The target is an SMI1/KNR4 family protein from Streptomycetaceae. Its binding site combines helical, strand and loop residues, with acidic side chains lying among nonpolar ones.

Target sequence: MAEETIRSFERQHGVRLPGSYRAFVKEVADGGAGPDHGVLGLDEQVDEEDALHQLREEDRHAGFLAAPFPHTDAWPGPGREGSVEYSVQGSLVLGEQGCGTFSRLVVTGRNAGQVWTDDPVWGGLTPGPDFRAWYTAGLAVG

The starting design is an 86-residue minibinder: GPPKQNMDALIPVWEGVPELDFLKPLRGKILTLKEFEKEMRKLVKKLSKKQKKRIKKRLRKLIKEAKSRKAKSFLSAVLYYVKKFD

Predicted starting complex, target first:
């Protein structure tokens, strides 16, 4: 993806994309082959009825990406909560792991650059490695 | 151990949608994701090709219309297994 296209996205949303992800999008690909069922591109054409399209569109609402991602520790799932409520603000969806479970890139906040597992039905919201480590490790696992 | 979900908490996501009545046997169960997969295999294998086509079409619409990420996630899980065990 061209540098100016990345900068336009960052200006539009008032964010700085995490360095490892920004480098990937600029130098490798805007989406494509990757962990699980692949990495969703920022400009990738997706079926509008697909869950990934819907989640990506929700991530793009005004102020959503710029708002700090509130979790520093795992959110354990519904009915097992502590004082912190489920929120995925400040993150963008990278793809689907399957079974209604998604990978999310934290964009804004203390954990920017980490890829979290988002499973609000069962597993909760679980921290994971930086995007670079996640991408390379996921090729070996997946 | 693996987290468990009370299936009764998810009834509002699909109750009153005829295409999703095949999920009724999940009522009263508390399942891990792996146990949910096993149940979905049983339920989906009993469906005709015509039923699966109708269910997949309805699910895509419900996912688009769902107002919470939990509802979208659950409906996406159902769609995933309807496709997987097709």
């Amino acid at each position: 993806m061209a540098e100016e296209t990345i900068r336009s996205f960052e200006r539009q949303h008032g964010v700085r994309l995490p360095g490892s992800y920004r480098a990937f999008v600029k130098e490798v690909a805007d989406g494509g082959a990757g962990p699980d069922h692949g990495v969703l591109g920022l400009d990738e054409q997706v079926d509008e009825e697909d869950a990934l399209h819907q989640l990506r569109e929700e991530d793009r609402h005004a102020g959503f990406l710029a708002a700090p991602f509130p979790h520093t520790d795992a959110w354990p799932g519904p009915g097992r909560e502590g004082s912190v409520e489920y929120s995925v603000q400040g993150s963008l969806v990278l793809g689907e792991q399957g079974c209604g479970t998604f990978s999310r890139l934290v964009v804004t906040g203390r954990n920017a650059g980490q890829v979290w597992t988002d499973d609000p039905v069962w597993g909760g919201l679980t921290p994971g490695p930086d995007f670079r480590a996640w991408y390379t490790a996921g090729l070996a696992v997946g | 151990g693996p987290p468990k979900q009370n299936m009764d908490a998810l009834i509002p996501v699909w109750e009153g949608v005829p295409e999703l009545d095949f999920l009724k046997p999940l009522r009263g169960k508390i399942l891990t994701l792996k146990e949910f997969e096993k149940e979905m295999r049983k339920l989906v294998k009993k469906l005709s090709k015509k039923q699966k086509k109708r269910i997949k079409k309805r699910l895509r619409k419900l996912i688009k219309e769902a107002k919470s990420r939990k509802a979208k996630s659950f409906l996406s899980a159902v769609l995933y297994y309807v496709k997987k065990f097709d």

All effects on binding are estimated from computed structures, and none has been tested by experiment. Each design makes one replacement in the current lead, the best binder so far, and only improvements are carried forward.

## Design 1: Y80M

Binder Y80, in helix 5, rests against target G98 and C99. What is the verdict on Y80M?

Prediction: Detrimental. The binder can no longer be placed reliably, so Y80 stays. A flat ring may cover this target loop better than flexible methionine does.

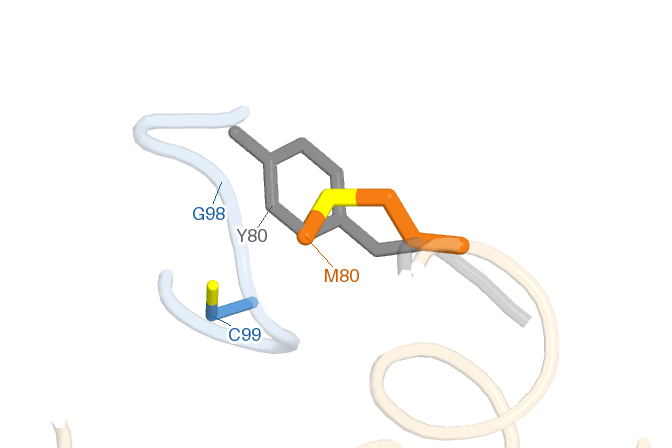
Y80M beside target G98 and C99, with the old side chain gray, the new one orange and target residues blue. These views use one predicted model apiece and draw its polar contacts as dashes; some don't hold up in repeat predictions, and the text doesn't count them.

## Design 2: T32Y

Binder T32, in a loop, only grazes target W122. Does binding rise after T32Y?

Prediction: No, it falls. The modeled arrangement becomes uncertain, and T32 is kept. Its slight contact does not explain the loss, though tyrosine may be too bulky for this loop.

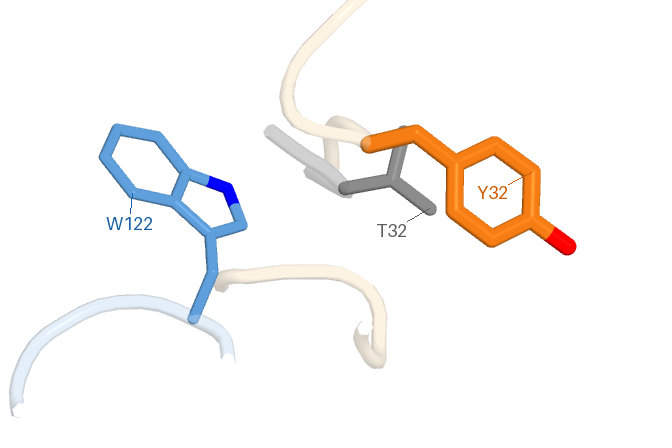
T32Y beside target W122.

## Design 3: R69I

Binder R69, in helix 5, forms salt bridges with target E58 and D59, touches L55, Y86 and V88, and lies near the like-charged R104. Should we expect R69I to boost binding?

Prediction: No, expect a decline. No dependable complex emerges, and R69 stays. Isoleucine cannot form salt bridges, a loss that probably outweighs any relief from repulsion.

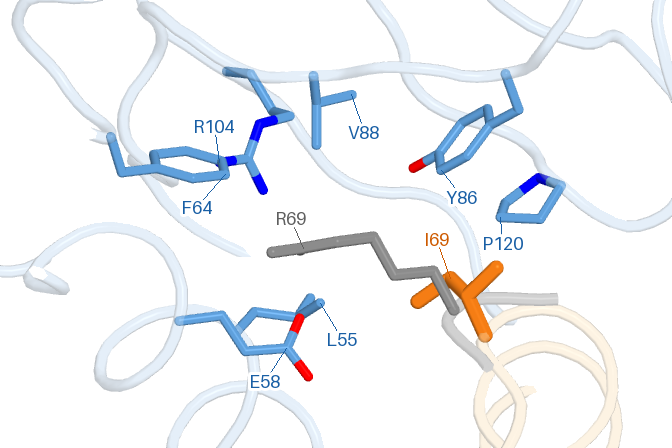
R69I among target residues including L55, E58 and R104.

## Design 4: F36T

Binder F36, in helix 3, lies against target W122. Relative to the current lead, is F36T a tighter or a looser binder?

Prediction: Looser. The binder's placement is doubtful, and F36 remains. Small, polar threonine is probably a poor substitute for an aromatic ring against tryptophan.

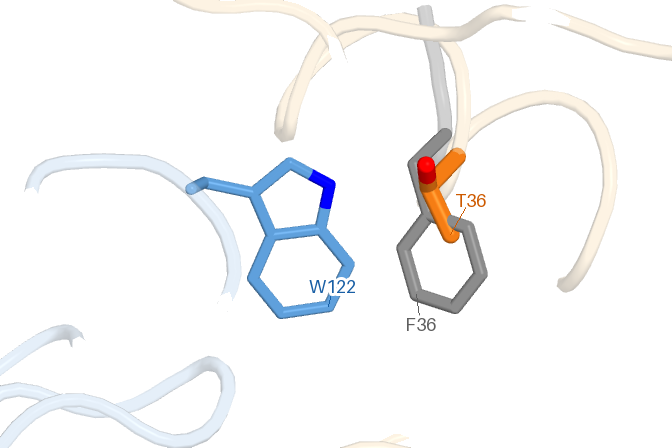
F36T beside target W122.

## Design 5: R60K

Binder R60, in helix 4, just brushes target E49. What is the verdict on R60K?

Prediction: Neutral. Lysine keeps the positive charge and makes fuller contact with E49, but that contact apparently adds little. The current lead stands.

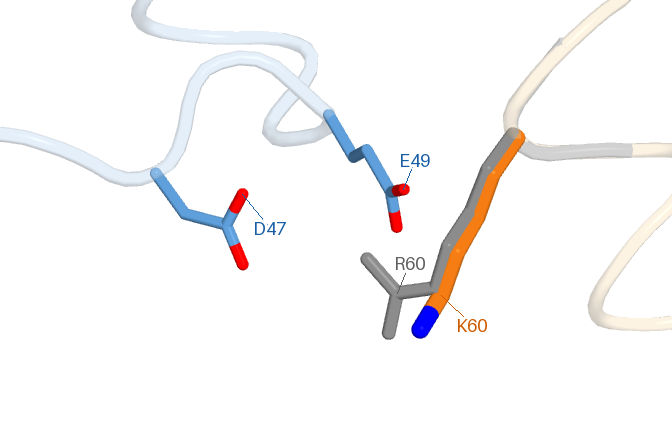
R60K near target D47 and E49.

## Design 6: F36I

Isoleucine replaces the binder's F36 ring, which meets target W122. Does binding rise after F36I?

Prediction: No, it falls sharply. The model gives no trustworthy arrangement, so F36 stays. With threonine also losing, the position seems to need the ring's shape or reach, which nonpolar character alone does not supply.

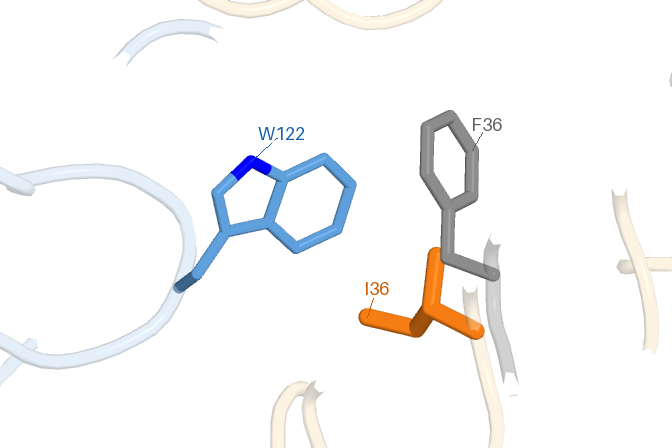
F36I beside target W122.

## Design 7: R60E

This replacement reverses the charge of binder R60, at the fringe of target E49. Should we expect R60E to boost binding?

Prediction: No, expect about the same. Glutamate sits near the like-charged E49, while binder R69 and F74 lose contact with target L55 and V121, respectively. Charge here seems to matter little, and the current lead is unchanged.

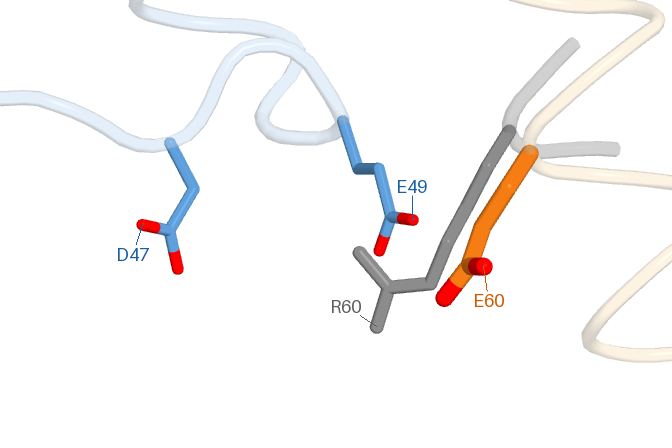
R60E near target D47 and E49.

## Design 8: R60A

Alanine removes most of binder R60, which skims target E49. Is R60A tighter or looser than the current lead?

Prediction: Neither; computed affinity is about equal. Alanine still touches E49. Positive, negative and small side chains fare alike, suggesting that this position contributes little. R60 is retained.

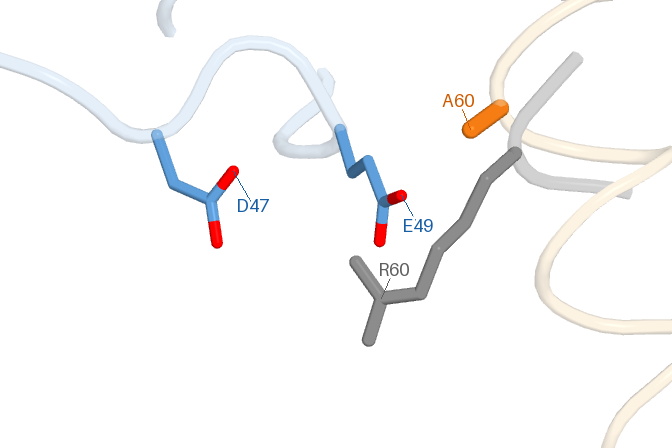
R60A near target D47 and E49.

## Design 9: Q5F

Binder Q5, in a loop near the N-terminus, nestles against target V121 and W122. What is the verdict on Q5F?

Prediction: Strongly detrimental. The complex cannot be modeled with confidence, and Q5 stays. Although both target neighbors are hydrophobic, a rigid ring may not fit where slender glutamine does.

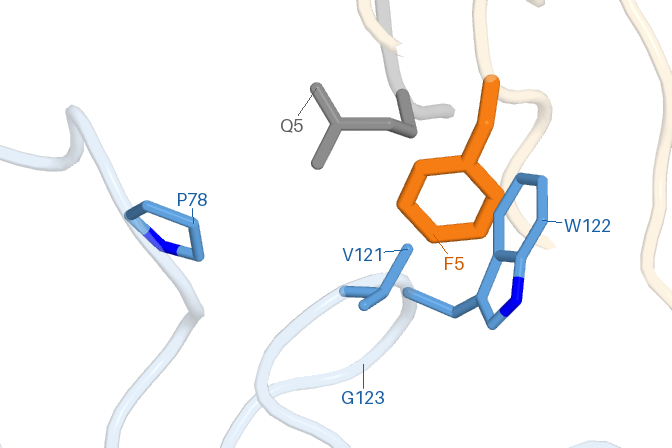
Q5F with target P78, V121, W122 and G123.

## Design 10: Q5I

Isoleucine puts a branched, nonpolar side chain where binder Q5 meets target V121 and W122. Does binding rise after Q5I?

Prediction: No, it falls. Isoleucine keeps both contacts, but binder F74 loses its contact with V121. Glutamine's shape or polar amide may suit this spot better, and it is kept.

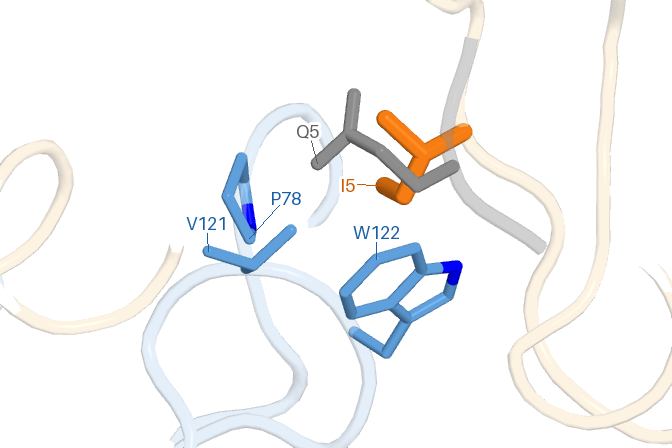
Q5I with target P78, V121 and W122.

## Design 11: Y81H

Binder Y81, in helix 5, leans on target C99. Should we expect Y81H to boost binding?

Prediction: No, expect little change. Histidine also reaches C99, so a smaller ring seems sufficient. Binder I63 and K72 gain contacts while R69 and F74 lose some, perhaps balancing out. The current lead keeps Y81.

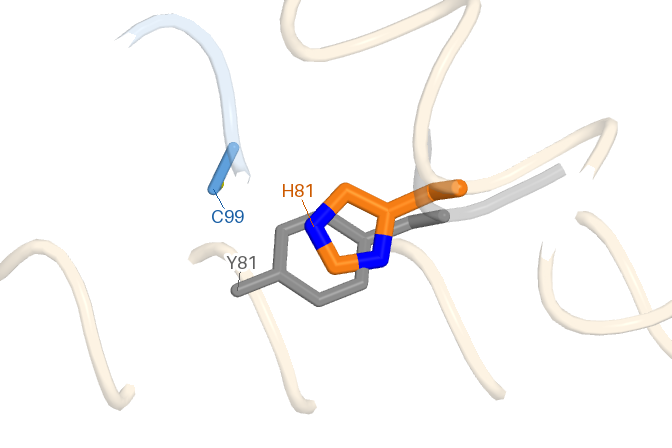
Y81H beside target C99.

## Design 12: R69Y

Tyrosine replaces binder R69, the partner of target E58 and D59 and of the nearby nonpolar patch. Is R69Y tighter or looser than the current lead?

Prediction: Looser. The docking is uncertain, and R69 remains. Tyrosine offers bulk and a hydroxyl but, like isoleucine, lacks the charge that this acidic pair appears to favor.

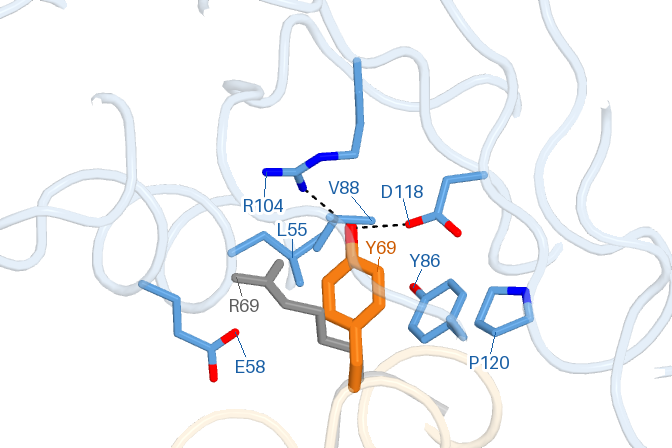
R69Y among target residues including L55, E58, Y86 and V88.

## Design 13: Q5K

Lysine brings a positive charge to where binder Q5 touches target V121 and W122. What is the verdict on Q5K?

Prediction: Strongly detrimental. No reliable binding geometry is found, so Q5 stays. Aromatic, branched and charged replacements all lose, which suggests a preference for glutamine's neutral amide.

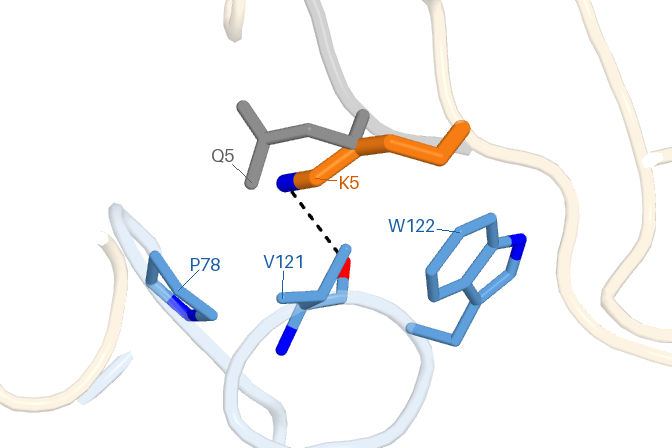
Q5K with target P78, V121 and W122.

## Design 14: A77K

Binder A77, in helix 5, sets its methyl group against target C99. Does binding rise after A77K?

Prediction: Yes, it rises. Lysine lies along target C99, V121 and W122, forms hydrogen bonds with T101 and the C99 backbone, and makes a salt bridge with D119. Its long hydrocarbon stem probably suits the nonpolar surface while delivering a charge to polar groups beyond alanine's reach.

These gains apparently outweigh the loss of contacts from binder L33 to target C99 and from binder K64 to target Q54, and of the salt bridge from binder K72 to target E58. This design becomes the current lead.

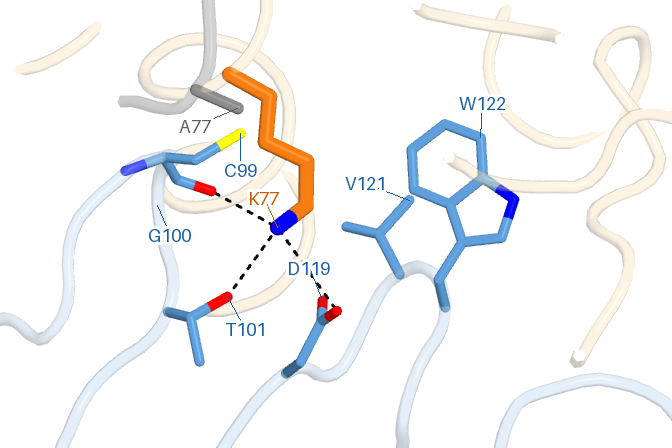
A77K with target C99, G100, T101, D119, V121 and W122.

## Design 15: S76L

Binder S76, next to the new lysine in helix 5, scarcely reaches target A51 and G100. Should we expect S76L to boost binding?

Prediction: Yes, a boost is likely. Leucine settles against target G100 and F102, probably burying nonpolar surface that serine leaves open. Binder K72 gains a hydrogen bond to target Q54, while binder R69 loses some packing against target E58 but keeps the salt bridge. The current lead now carries S76L/A77K.

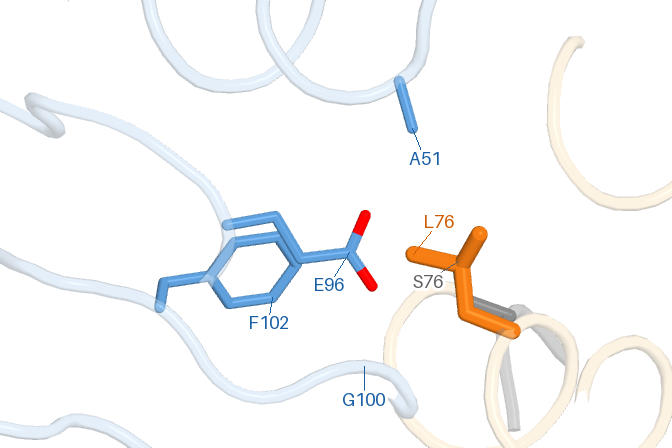
S76L with target A51, E96, G100 and F102.

## Design 16: R69A

In the current lead, binder R69 pairs with target E58 and D59 and touches L55 and V88. Is R69A a tighter or a looser binder?

Prediction: Much looser. Alanine forms no salt bridges and only skims target L55, Y86 and P120. Binder I63 and K64 gain contacts, and K72 moves its hydrogen bond from target Q54 to the A51 backbone, but these changes apparently cannot make up for arginine's charge and reach. R69 is kept.

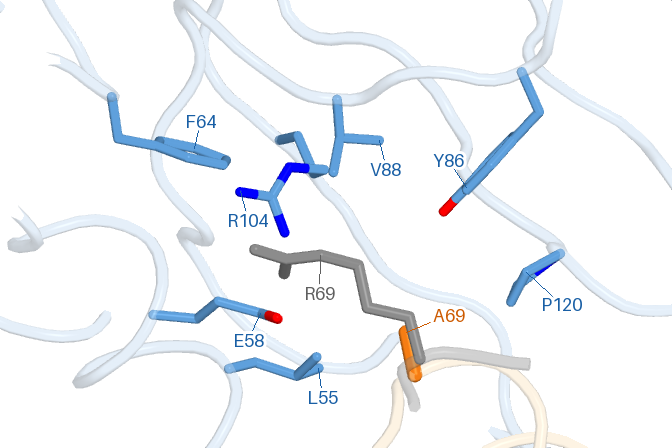
R69A among target residues including L55, E58, Y86 and P120.

## What this target wants

The best design overall is S76L/A77K, predicted to bind far better than the starting design, with a confidently modeled interface.

Final sequence: GPPKQNMDALIPVWEGVPELDFLKPLRGKILTLKEFEKEMRKLVKKLSKKQKKRIKKRLRKLIKEAKSRKAKSFLLKVLYYVKKFD

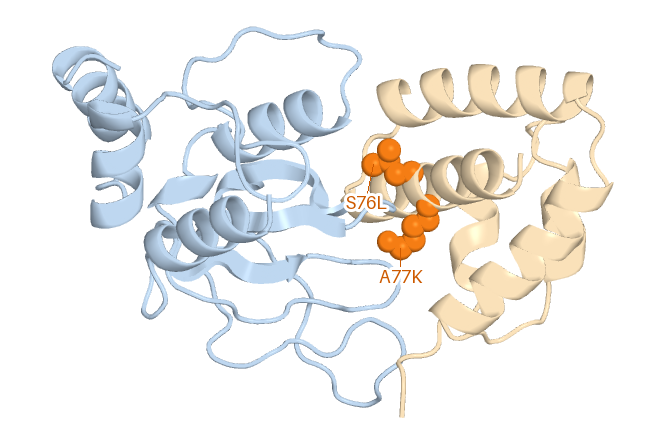
The final complex, with the target pale blue, the binder pale orange and the S76L/A77K side chains as orange spheres.

The predictions favor a binder whose helix 5 reaches the target's acidic residues with long, positive side chains: arginine at 69 for E58 and D59, and lysine at 77 for D119 and nearby hydrogen-bond partners. On the same helix, they favor nonpolar leucine at 76 against target F102 and an aromatic ring at 80 against target C99. Binder S73 forms a hydrogen bond with the target G100 backbone, though no replacement tests its value.

Around target V121 and W122, the predictions favor phenylalanine at binder position 36 and glutamine at 5, which forms a hydrogen bond with the V121 backbone in the final model. Binder position 60 tolerates varied side chains and 81 accepts histidine, without predicted gain.

The models argue against neutral replacements at 69, smaller branched residues at 36, hydrophobic or positive ones at 5, tyrosine at 32 and methionine at 80. Both predicted gains come from extending a small helix 5 side chain toward target surface of matching chemistry.